A binder for this site has to solve a mixed chemical problem. The target, a PqqD family protein from Bacteroidales, presents greasy leucine, isoleucine and valine side chains right beside glutamates, an aspartate and an arginine. Covering the nonpolar surface tends to draw water away from those charges too, so shape and charge have to be considered together.

The target sequence is: MRIRKGFVLRKICGEWVIEGEGLEQIDFNKLVILNTSAAYLWEQVEEKEFSVEQLADLLIKRYGIARELAVRDAASLCEQWVKVGLVE

The starting binder, an antibody Fv, is: VH: QVQLQQSGPGLVKPSGTLSLTCAVSGASLNSNALLSWVRQSPGRGLEWIGGILINSGALYSPSLKSRVTMSVDQPKNQFSLHLTSVTAADTAVYYCARQERHIIYWGQGTLVTVSS VL: DIQLTQSPSSLSVSVGDRVTITCRASQADRRSYAWYQQKPGKAPKLLLYAASNRASGVPSRFSGSGSGTDFTLTISSLQPEDFATYYCQHGYPMSFFGGGTKVEIK

Structure prediction before any mutation:
Amino acid sequence: MRIRKGFVLRKICGEWVIEGEGLEQIDFNKLVILNTSAAYLWEQVEEKEFSVEQLADLLIKRYGIARELAVRDAASLCEQWVKVGLVE
Amino acid sequence: QVQLQQSGPGLVKPSGTLSLTCAVSGASLNSNALLSWVRQSPGRGLEWIGGILINSGALYSPSLKSRVTMSVDQPKNQFSLHLTSVTAADTAVYYCARQERHIIYWGQGTLVTVSS
Amino acid sequence: DIQLTQSPSSLSVSVGDRVTITCRASQADRRSYAWYQQKPGKAPKLLLYAASNRASGVPSRFSGSGSGTDFTLTISSLQPEDFATYYCQHGYPMSFFGGGTKVEIK
């Protein structure tokens, strides 16, 4: 899967936020506040094709967590990004 | 038709808590809408206080972040503002708003005076 | 955070005049701007969003332009109902308002 063009990660009012550019900025369904680990993953896979397993590997490498937890968290995040319409 | 009705005390003592509620009719509170509070001091400009997205969370103005919280009561179709440790500088007309894309509905405004 | 400077703070003008109001950000961040009209005792009314798009029911005499740090609201021929205070907002909808521009009859 791949992040759709026209969405950017910004720090707004002290929070990490995904928002659309131009007219997409007013589609509030696609405005997402991310925690630090989700923001890290977004930055790592920006402009790239990726899989749940690749996100899990990034979490393990960065945070040293168990693979079972990393896969669960990565899958949950991907599911959210698909539901909101951030990925293709 | 969508309407926003504000309620809450118009007089608050210094160091107290300002609490306002915005009741929405004619539309549900859902992930498509931004719920926000704005204030305006007498004879002064508009100040954005914060906004909440039901499925994502809240953003607060940096100048108010340490003293402000917003909450949503989806069953009552209401959202609320709480501002703690108020001073005379918090005296203003407070507006709630519900926005879906470029369409904004505003509450009627509530003058809150901070005075002994 | 970005600071907005809105100018002028007030205008004394006549019906039919062309009015230009500017909003300048302290730095460019590619977020868009909105413009609001407010009359005494009323909530603000959205005029323009994403810099140049008119909100529903807004007359074509209102237009917006700009990029980077400088954004403008133009009223091509001022009408009697246009005497009001105007505000820019950066990072629409979750950010800062400018200081306002009061447009008064001359």
């Amino acid at each position: 899967m791949r992040i759709r063009k026209g969405f950017v990660l910004r720090k707004i009012c002290g929070e990490w936020v995904i928002e659309g550019e131009g007219l997409e900025q007013i589609d509030f369904n696609k405005l997402v506040i991310l925690n630090t680990s989700a923001a890290y993953l977004w930055e790592q896979v920006e402009e790239k094709e990726f899989s749940v397993e690749q996100l899990a590997d990034l979490l393990i490498k960065r945070y040293g967590i168990a693979r079972e937890l990393a896969v669960r968290d990565a899958a949950s995040l991907c599911e959210q990004w698909v539901k909101v319409g951030l990925v293709e | 038709q969508v309407q926003l009705q504000q309620s809450g005390p118009g007089l608050v003592k210094p160091s107290g808590t300002l609490s306002l509620t915005c009741a929405v009719s004619g539309a549900s509170l859902n992930s498509n809408a931004l719920l926000s509070w704005v204030r305006q001091s007498p004879g002064r400009g508009l100040e954005w206080i914060g906004g909440i997205l039901i499925n994502s969370g809240a953003l607060y103005s940096p100048s108010l972040k340490s003293r402000v919280t917003m909450s949503v009561d989806q069953p009552k179709n209401q959202f609320s503002l709480h501002l703690t440790s108020v001073t005379a500088a918090d005296t203003a007309v407070y507006y709630c708003a519900r926005q879906e894309r470029h369409i904004i509905y505003w509450g009627q405004g509530t003058l809150v005076t901070v005075s002994s | 955070d970005i600071q907005l400077t809105q100018s002028p703070s007030s205008l004394s003008v006549s019906v039919g005049d062309r009015v230009t109001i500017t909003c300048r950000a302290s730095q460019a961040d590619r977020r868009s701007y909105a413009w609001y009209q407010q009359k005494p005792g009323k909530a603000p009314k959205l005029l323009l969003y994403a810099a140049s798009n008119r909100a529903s029911g807004v007359p074509s005499r209102f237009s917006g332009s700009g990029s980077g740090t400088d954004f403008t609201l133009t009223i091509s021929s001022l009408q009697p109902e246009d005497f009001a205070t105007y505000y820019c907002q950066h990072g629409y909808p979750m950010s800062f308002f400018g200081g306002g521009t009061k447009v008064e009859i001359k």

Binder residues carry H: for the heavy chain or L: for the light chain, and residues with no prefix belong to the target. Numbering runs sequentially along each chain and follows no antibody scheme. Every structure and effect described here is computed, not measured. The starting design serves as the current lead until a candidate beats it.

Begin with H:L59Y in CDR-H2, where the leucine rests against C13, E15, V17 and I33. When you put this change into the binder, predicted affinity falls sharply. The model cannot place the candidate reliably, so there are no new contacts to read. The larger tyrosine may not fit the space that leucine fills.

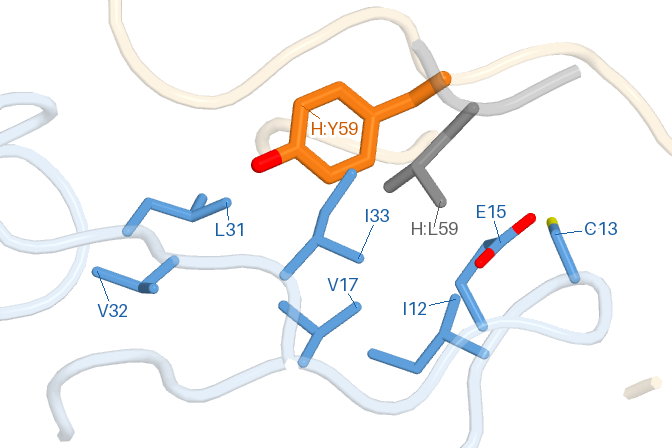
H:L59Y near target C13, E15, V17 and I33, with the old side chain in gray, the new one in orange and target residues in blue. The close-ups each come from a single predicted structure, whose polar contacts are dashed; the description keeps to bonds found in a majority of the models.

H:H102F + L:A50K changes two residues that only graze the target, at I26 and L23 respectively. Versus the current lead, this candidate is predicted to be much the weaker binder. No dependable complex emerges. Added bulk, or a charge beside nonpolar L23, could be responsible, but the two changes cannot be separated.

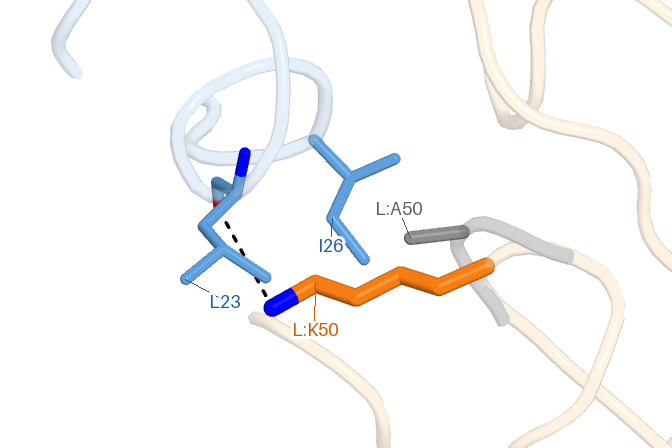
L:A50K beside target L23 and I26.

H:S56I replaces a CDR-H2 serine that hydrogen bonds to the backbone of target L31. If this change were made, binding would be expected to suffer. The bound arrangement is uncertain, but isoleucine has no hydroxyl and plausibly makes a poor neighbor for polar backbone groups.

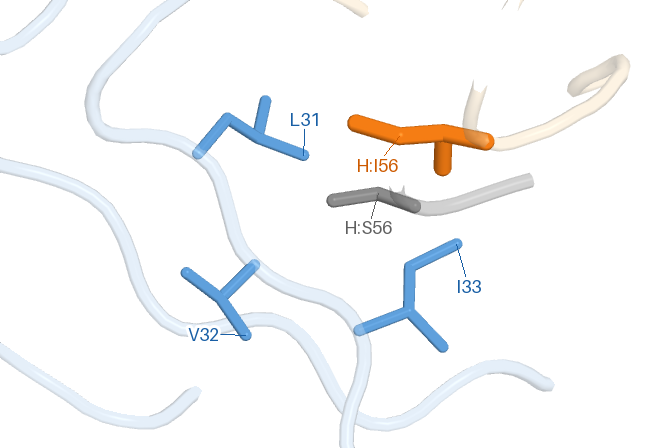
H:S56I beside target L31, V32 and I33.

In H:G51I + H:Q99F, the CDR-H2 glycine has no consistent target contact, while the CDR-H3 glutamine lies against F28. When you introduce the pair, predicted affinity rises, and this candidate becomes the current lead. H:F99 still meets F28, and H:I51 finds no steady partner. Nearby, H:N32 packs against N29 and H:L53 reaches I33, while H:S56 loses its bond to target L31. Aromatic packing with F28 is a tempting explanation, but the isoleucine could equally be reshaping its loop.

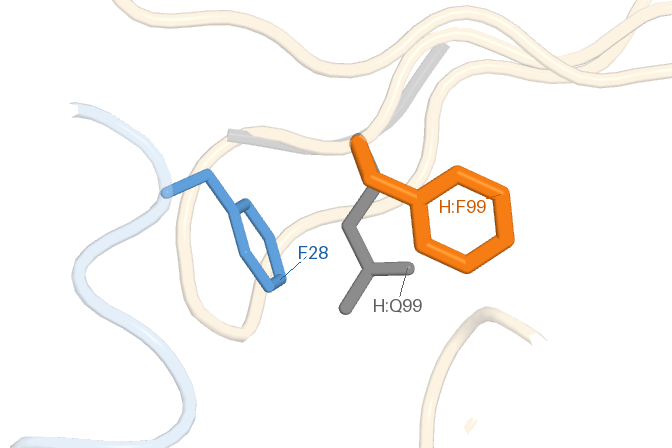
H:Q99F beside target F28.

L:S95G removes a CDR-L3 side chain that just brushes I12. Against the current lead, the candidate is modelled as about an equally good binder, and it is not kept. Glycine makes no lasting contact, and the contacts of H:R101 with D27 (packing) and L:S32 with Q25 (a backbone hydrogen bond) drop out. The serine seems to contribute little.

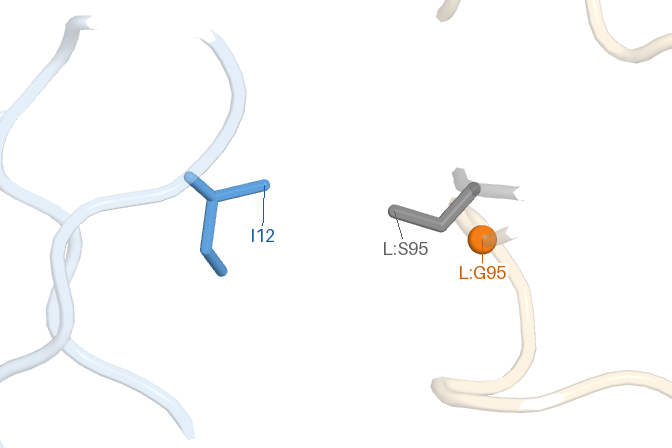
L:S95G near target I12.

H:R101G + L:R31Y replaces two arginines. H:R101, in CDR-H3, lies along I26 and D27 and forms a salt bridge with D27. L:R31, in CDR-L1, pairs with E19 and leans on I12 and R10, despite sharing the charge of R10. If both changes were made, predicted binding would be badly compromised. The model finds no reliable placement. Lost salt bridges are a reasonable suspicion, though this pair alone cannot apportion the blame.

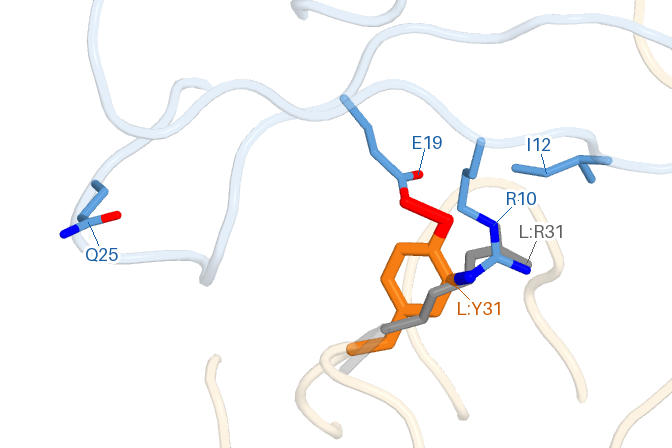
L:R31Y among target R10, I12, E19 and Q25.

H:L53I + H:S56T makes two conservative changes in CDR-H2. The leucine touches target L31 and I33, and the serine now bonds to the I33 backbone. With both in the binder, predicted affinity holds, and the current lead stays. Those contacts survive, H:T56 adds packing against V32, and H:L34 reaches target L31. Threonine is branched like isoleucine but keeps a hydroxyl, which may be why it is tolerated at H:56.

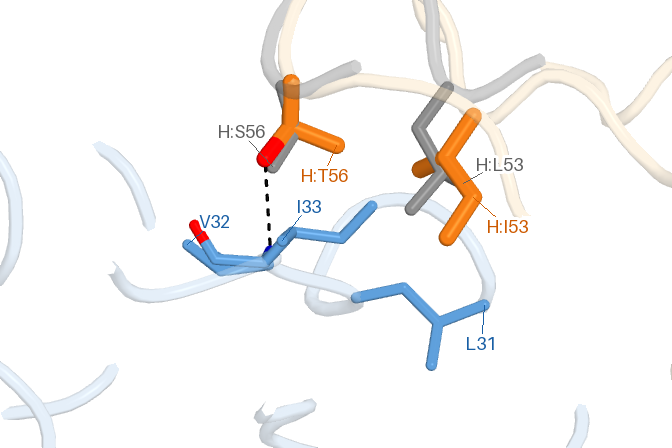
H:L53I + H:S56T beside target L31, V32 and I33.

In L:R30Q + L:N53R, the CDR-L1 arginine has a salt bridge to E21 and a backbone hydrogen bond to Q25, while the CDR-L2 asparagine hardly reaches target L23. Compared with the current lead, this is predicted to be the weaker binder. L:R53 now lies against L23, but L:Q30 only skims R10 and E21, and contacts elsewhere with Q25, D27 and N29 are lost. The new packing probably fails to repay the missing polar interactions.

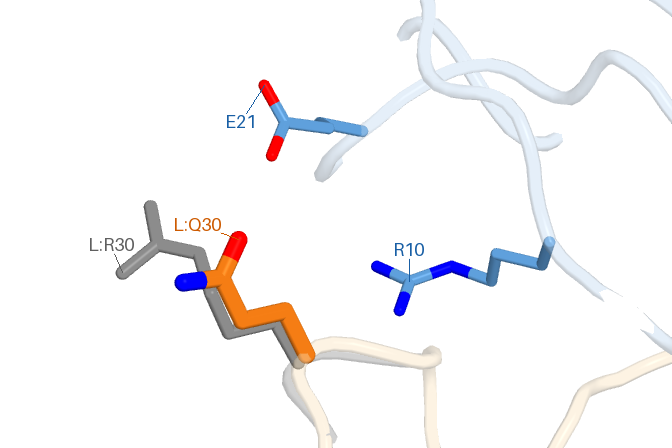
L:R30Q near target R10 and E21.

H:R101Y + L:R30I puts uncharged side chains in place of the arginines that pair with D27 and E21. Were these changes made, binding would be expected to weaken greatly. There is no trustworthy structure to inspect. Neither replacement can form a salt bridge, which suggests that bulk is a poor substitute for charge at one or both positions.

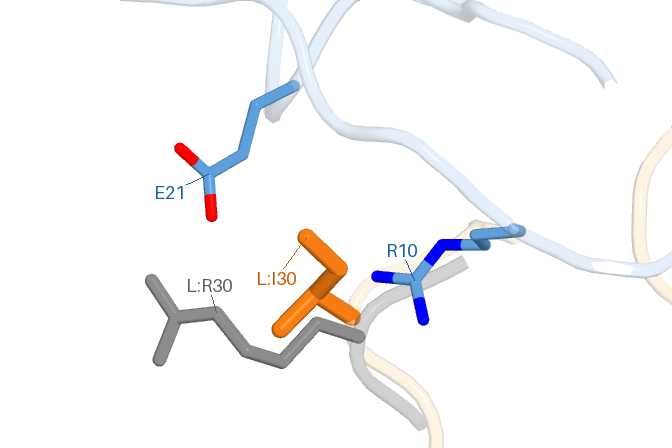
L:R30I near target R10 and E21.

Now consider L:R31Y alone, replacing the arginine that spans R10, I12 and E19. When you make this change, predicted affinity drops steeply. The complex is again uncertain, so this change is damaging even with H:R101 intact. A rigid, neutral ring probably cannot reproduce the way arginine reaches E19.

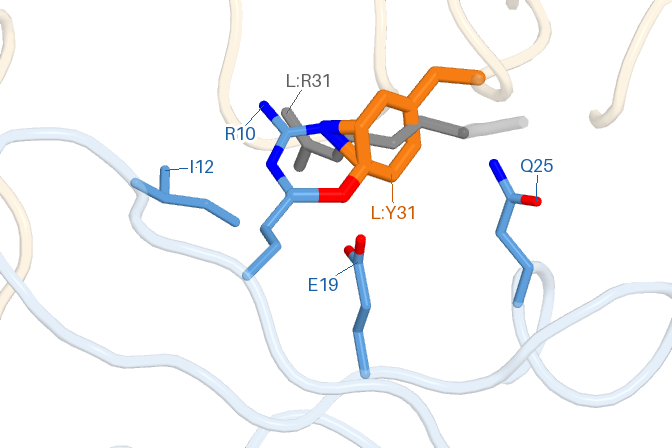
L:R31Y with target R10, I12, E19 and Q25.

L:A50V enlarges the CDR-L2 alanine that lightly touches target L23. Versus the current lead, it is predicted to be the stronger binder, and it is carried forward. Valine settles against G22 and L23, although L:S32 gives up a hydrogen bond to Q25. The two added methyl groups likely fill a nonpolar gap.

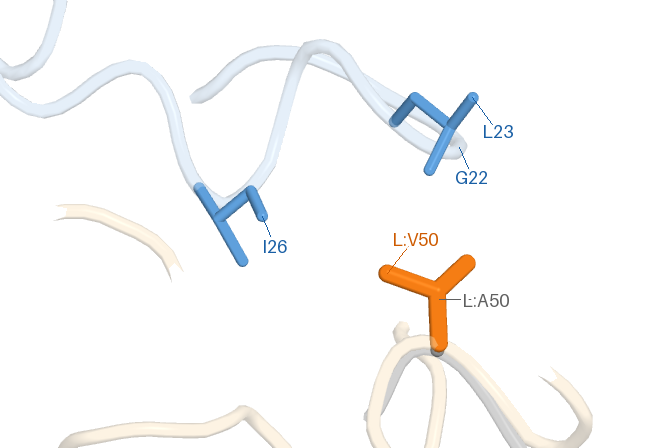
L:A50V beside target G22, L23 and I26.

L:R31K keeps the positive charge of the arginine that pairs with E19 and rests on R10 and I12. If it were made, modelled binding would be compromised. Lysine retains the salt bridge but loses the packing, while L:Y92 gains contact with F28. Charge alone appears insufficient here.

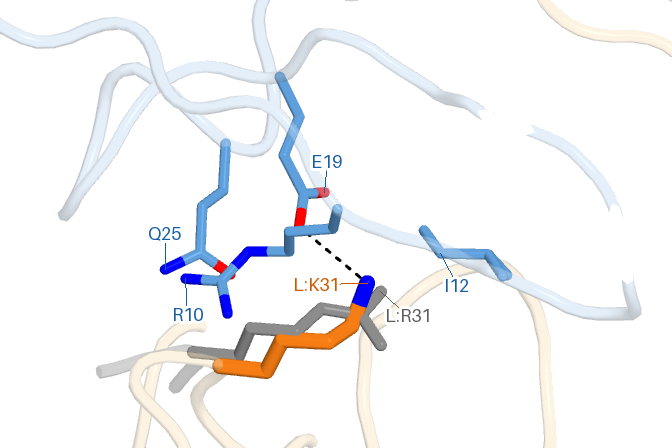
L:R31K among target R10, I12, E19 and Q25.

H:L53G deletes the CDR-H2 side chain that sits against target L31 and I33. When you put it into the binder, predicted affinity rises sharply, making this the current lead. Glycine scarcely meets L31, but H:L34 in CDR-H1 leaves F28 and packs along N29, K30 and L31. The hydrogen bonds from H:N32 to N29 and from H:S56 to I33 disappear. Removing the leucine may let this target loop settle more closely against the heavy chain: a residue can make contacts and still obstruct a better arrangement.

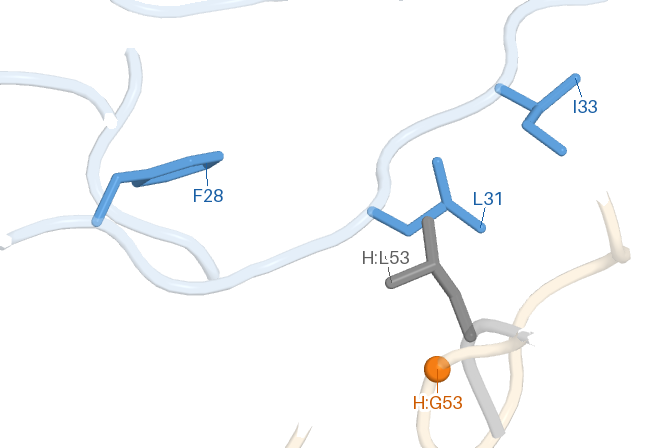
H:L53G near target F28, L31 and I33.

H:I51L moves the branch point of a side chain that now grazes target L31. Beside the current lead, it is predicted to bind about equally well, and it is not adopted. Leucine makes the same marginal contact, and H:L59 loses touch with I12. The position seems indifferent to which isomer it holds.

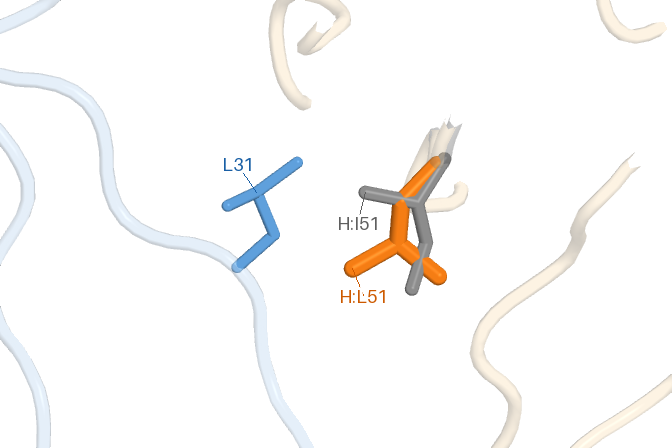
H:I51L near target L31.

H:I51L + L:V50I combines that change with one at the valine now covering target G22, L23 and I26. If both were made, predicted binding would be essentially untouched, so the current lead stands. Both new residues keep the same partners, while L:Y49 loses contact with L23. The extra carbon at L:50 apparently finds nothing more to cover.

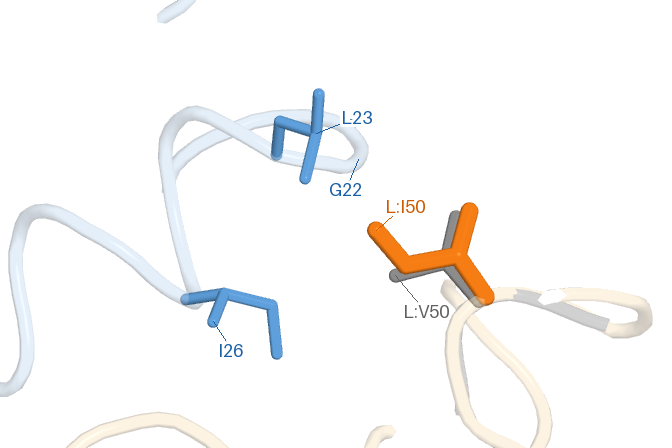
L:V50I beside target G22, L23 and I26.

L:R31L offers a purely nonpolar side chain where arginine meets R10, I12 and E19. When you make the change, predicted affinity falls. Leucine touches E19 but cannot pair with its charge, and L:D29 loses its backbone hydrogen bond to R10. New contacts from L:D1 and L:F96 to C13, and from L:R30 to E21, do not compensate. Taken with tyrosine and lysine, this suggests that arginine succeeds by supplying charge and packing together.

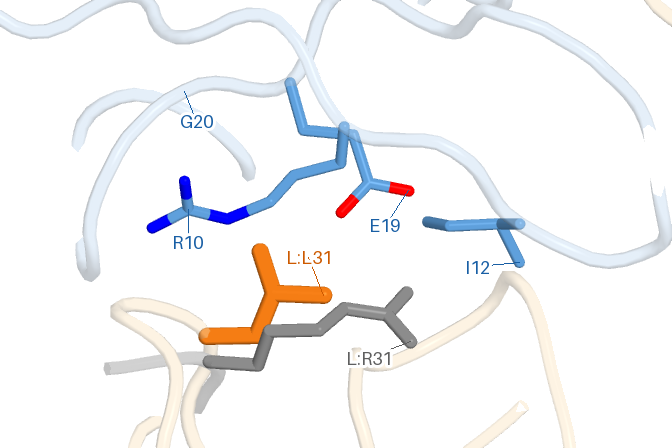
L:R31L among target R10, I12, E19 and G20.

The best design carries H:G51I + H:L53G + H:Q99F + L:A50V. It is predicted to bind far better than the start, with a confidently modelled interface.

Its sequence is: VH: QVQLQQSGPGLVKPSGTLSLTCAVSGASLNSNALLSWVRQSPGRGLEWIGIIGINSGALYSPSLKSRVTMSVDQPKNQFSLHLTSVTAADTAVYYCARFERHIIYWGQGTLVTVSS VL: DIQLTQSPSSLSVSVGDRVTITCRASQADRRSYAWYQQKPGKAPKLLLYVASNRASGVPSRFSGSGSGTDFTLTISSLQPEDFATYYCQHGYPMSFFGGGTKVEIK

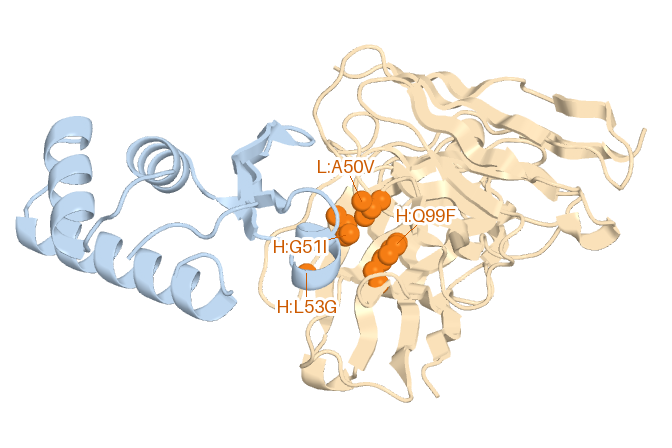
The final complex, with the target in pale blue, the binder in pale orange and the side chains that differ from the start as orange spheres.

For this target, the predictions favor positive side chains opposite the glutamates: L:R31 at E19, L:R30 at E21 and the untested H:K65 at E15. The evidence is clearest at L:31, where tyrosine, lysine and leucine all fall short of arginine. H:R101, which ends up along I26, D27 and N29, also looks worth keeping, although it and L:R30 are only ever changed alongside another residue.

On the nonpolar surface, they favor moderate size: valine or isoleucine at L:50 over G22, L23 and I26, with L:Y49 and L:Y92 also meeting I26, and leucine at H:59 against the target's strands. Around the loop from N29 to L31, they favor glycine at H:53, with H:L34 doing the packing. They also favor H:F99, whose backbone bonds to N29, together with isoleucine or leucine at H:51. They argue against tyrosine at H:59, isoleucine in place of a small hydroxyl side chain at H:56, and trading the interface arginines for neutral residues.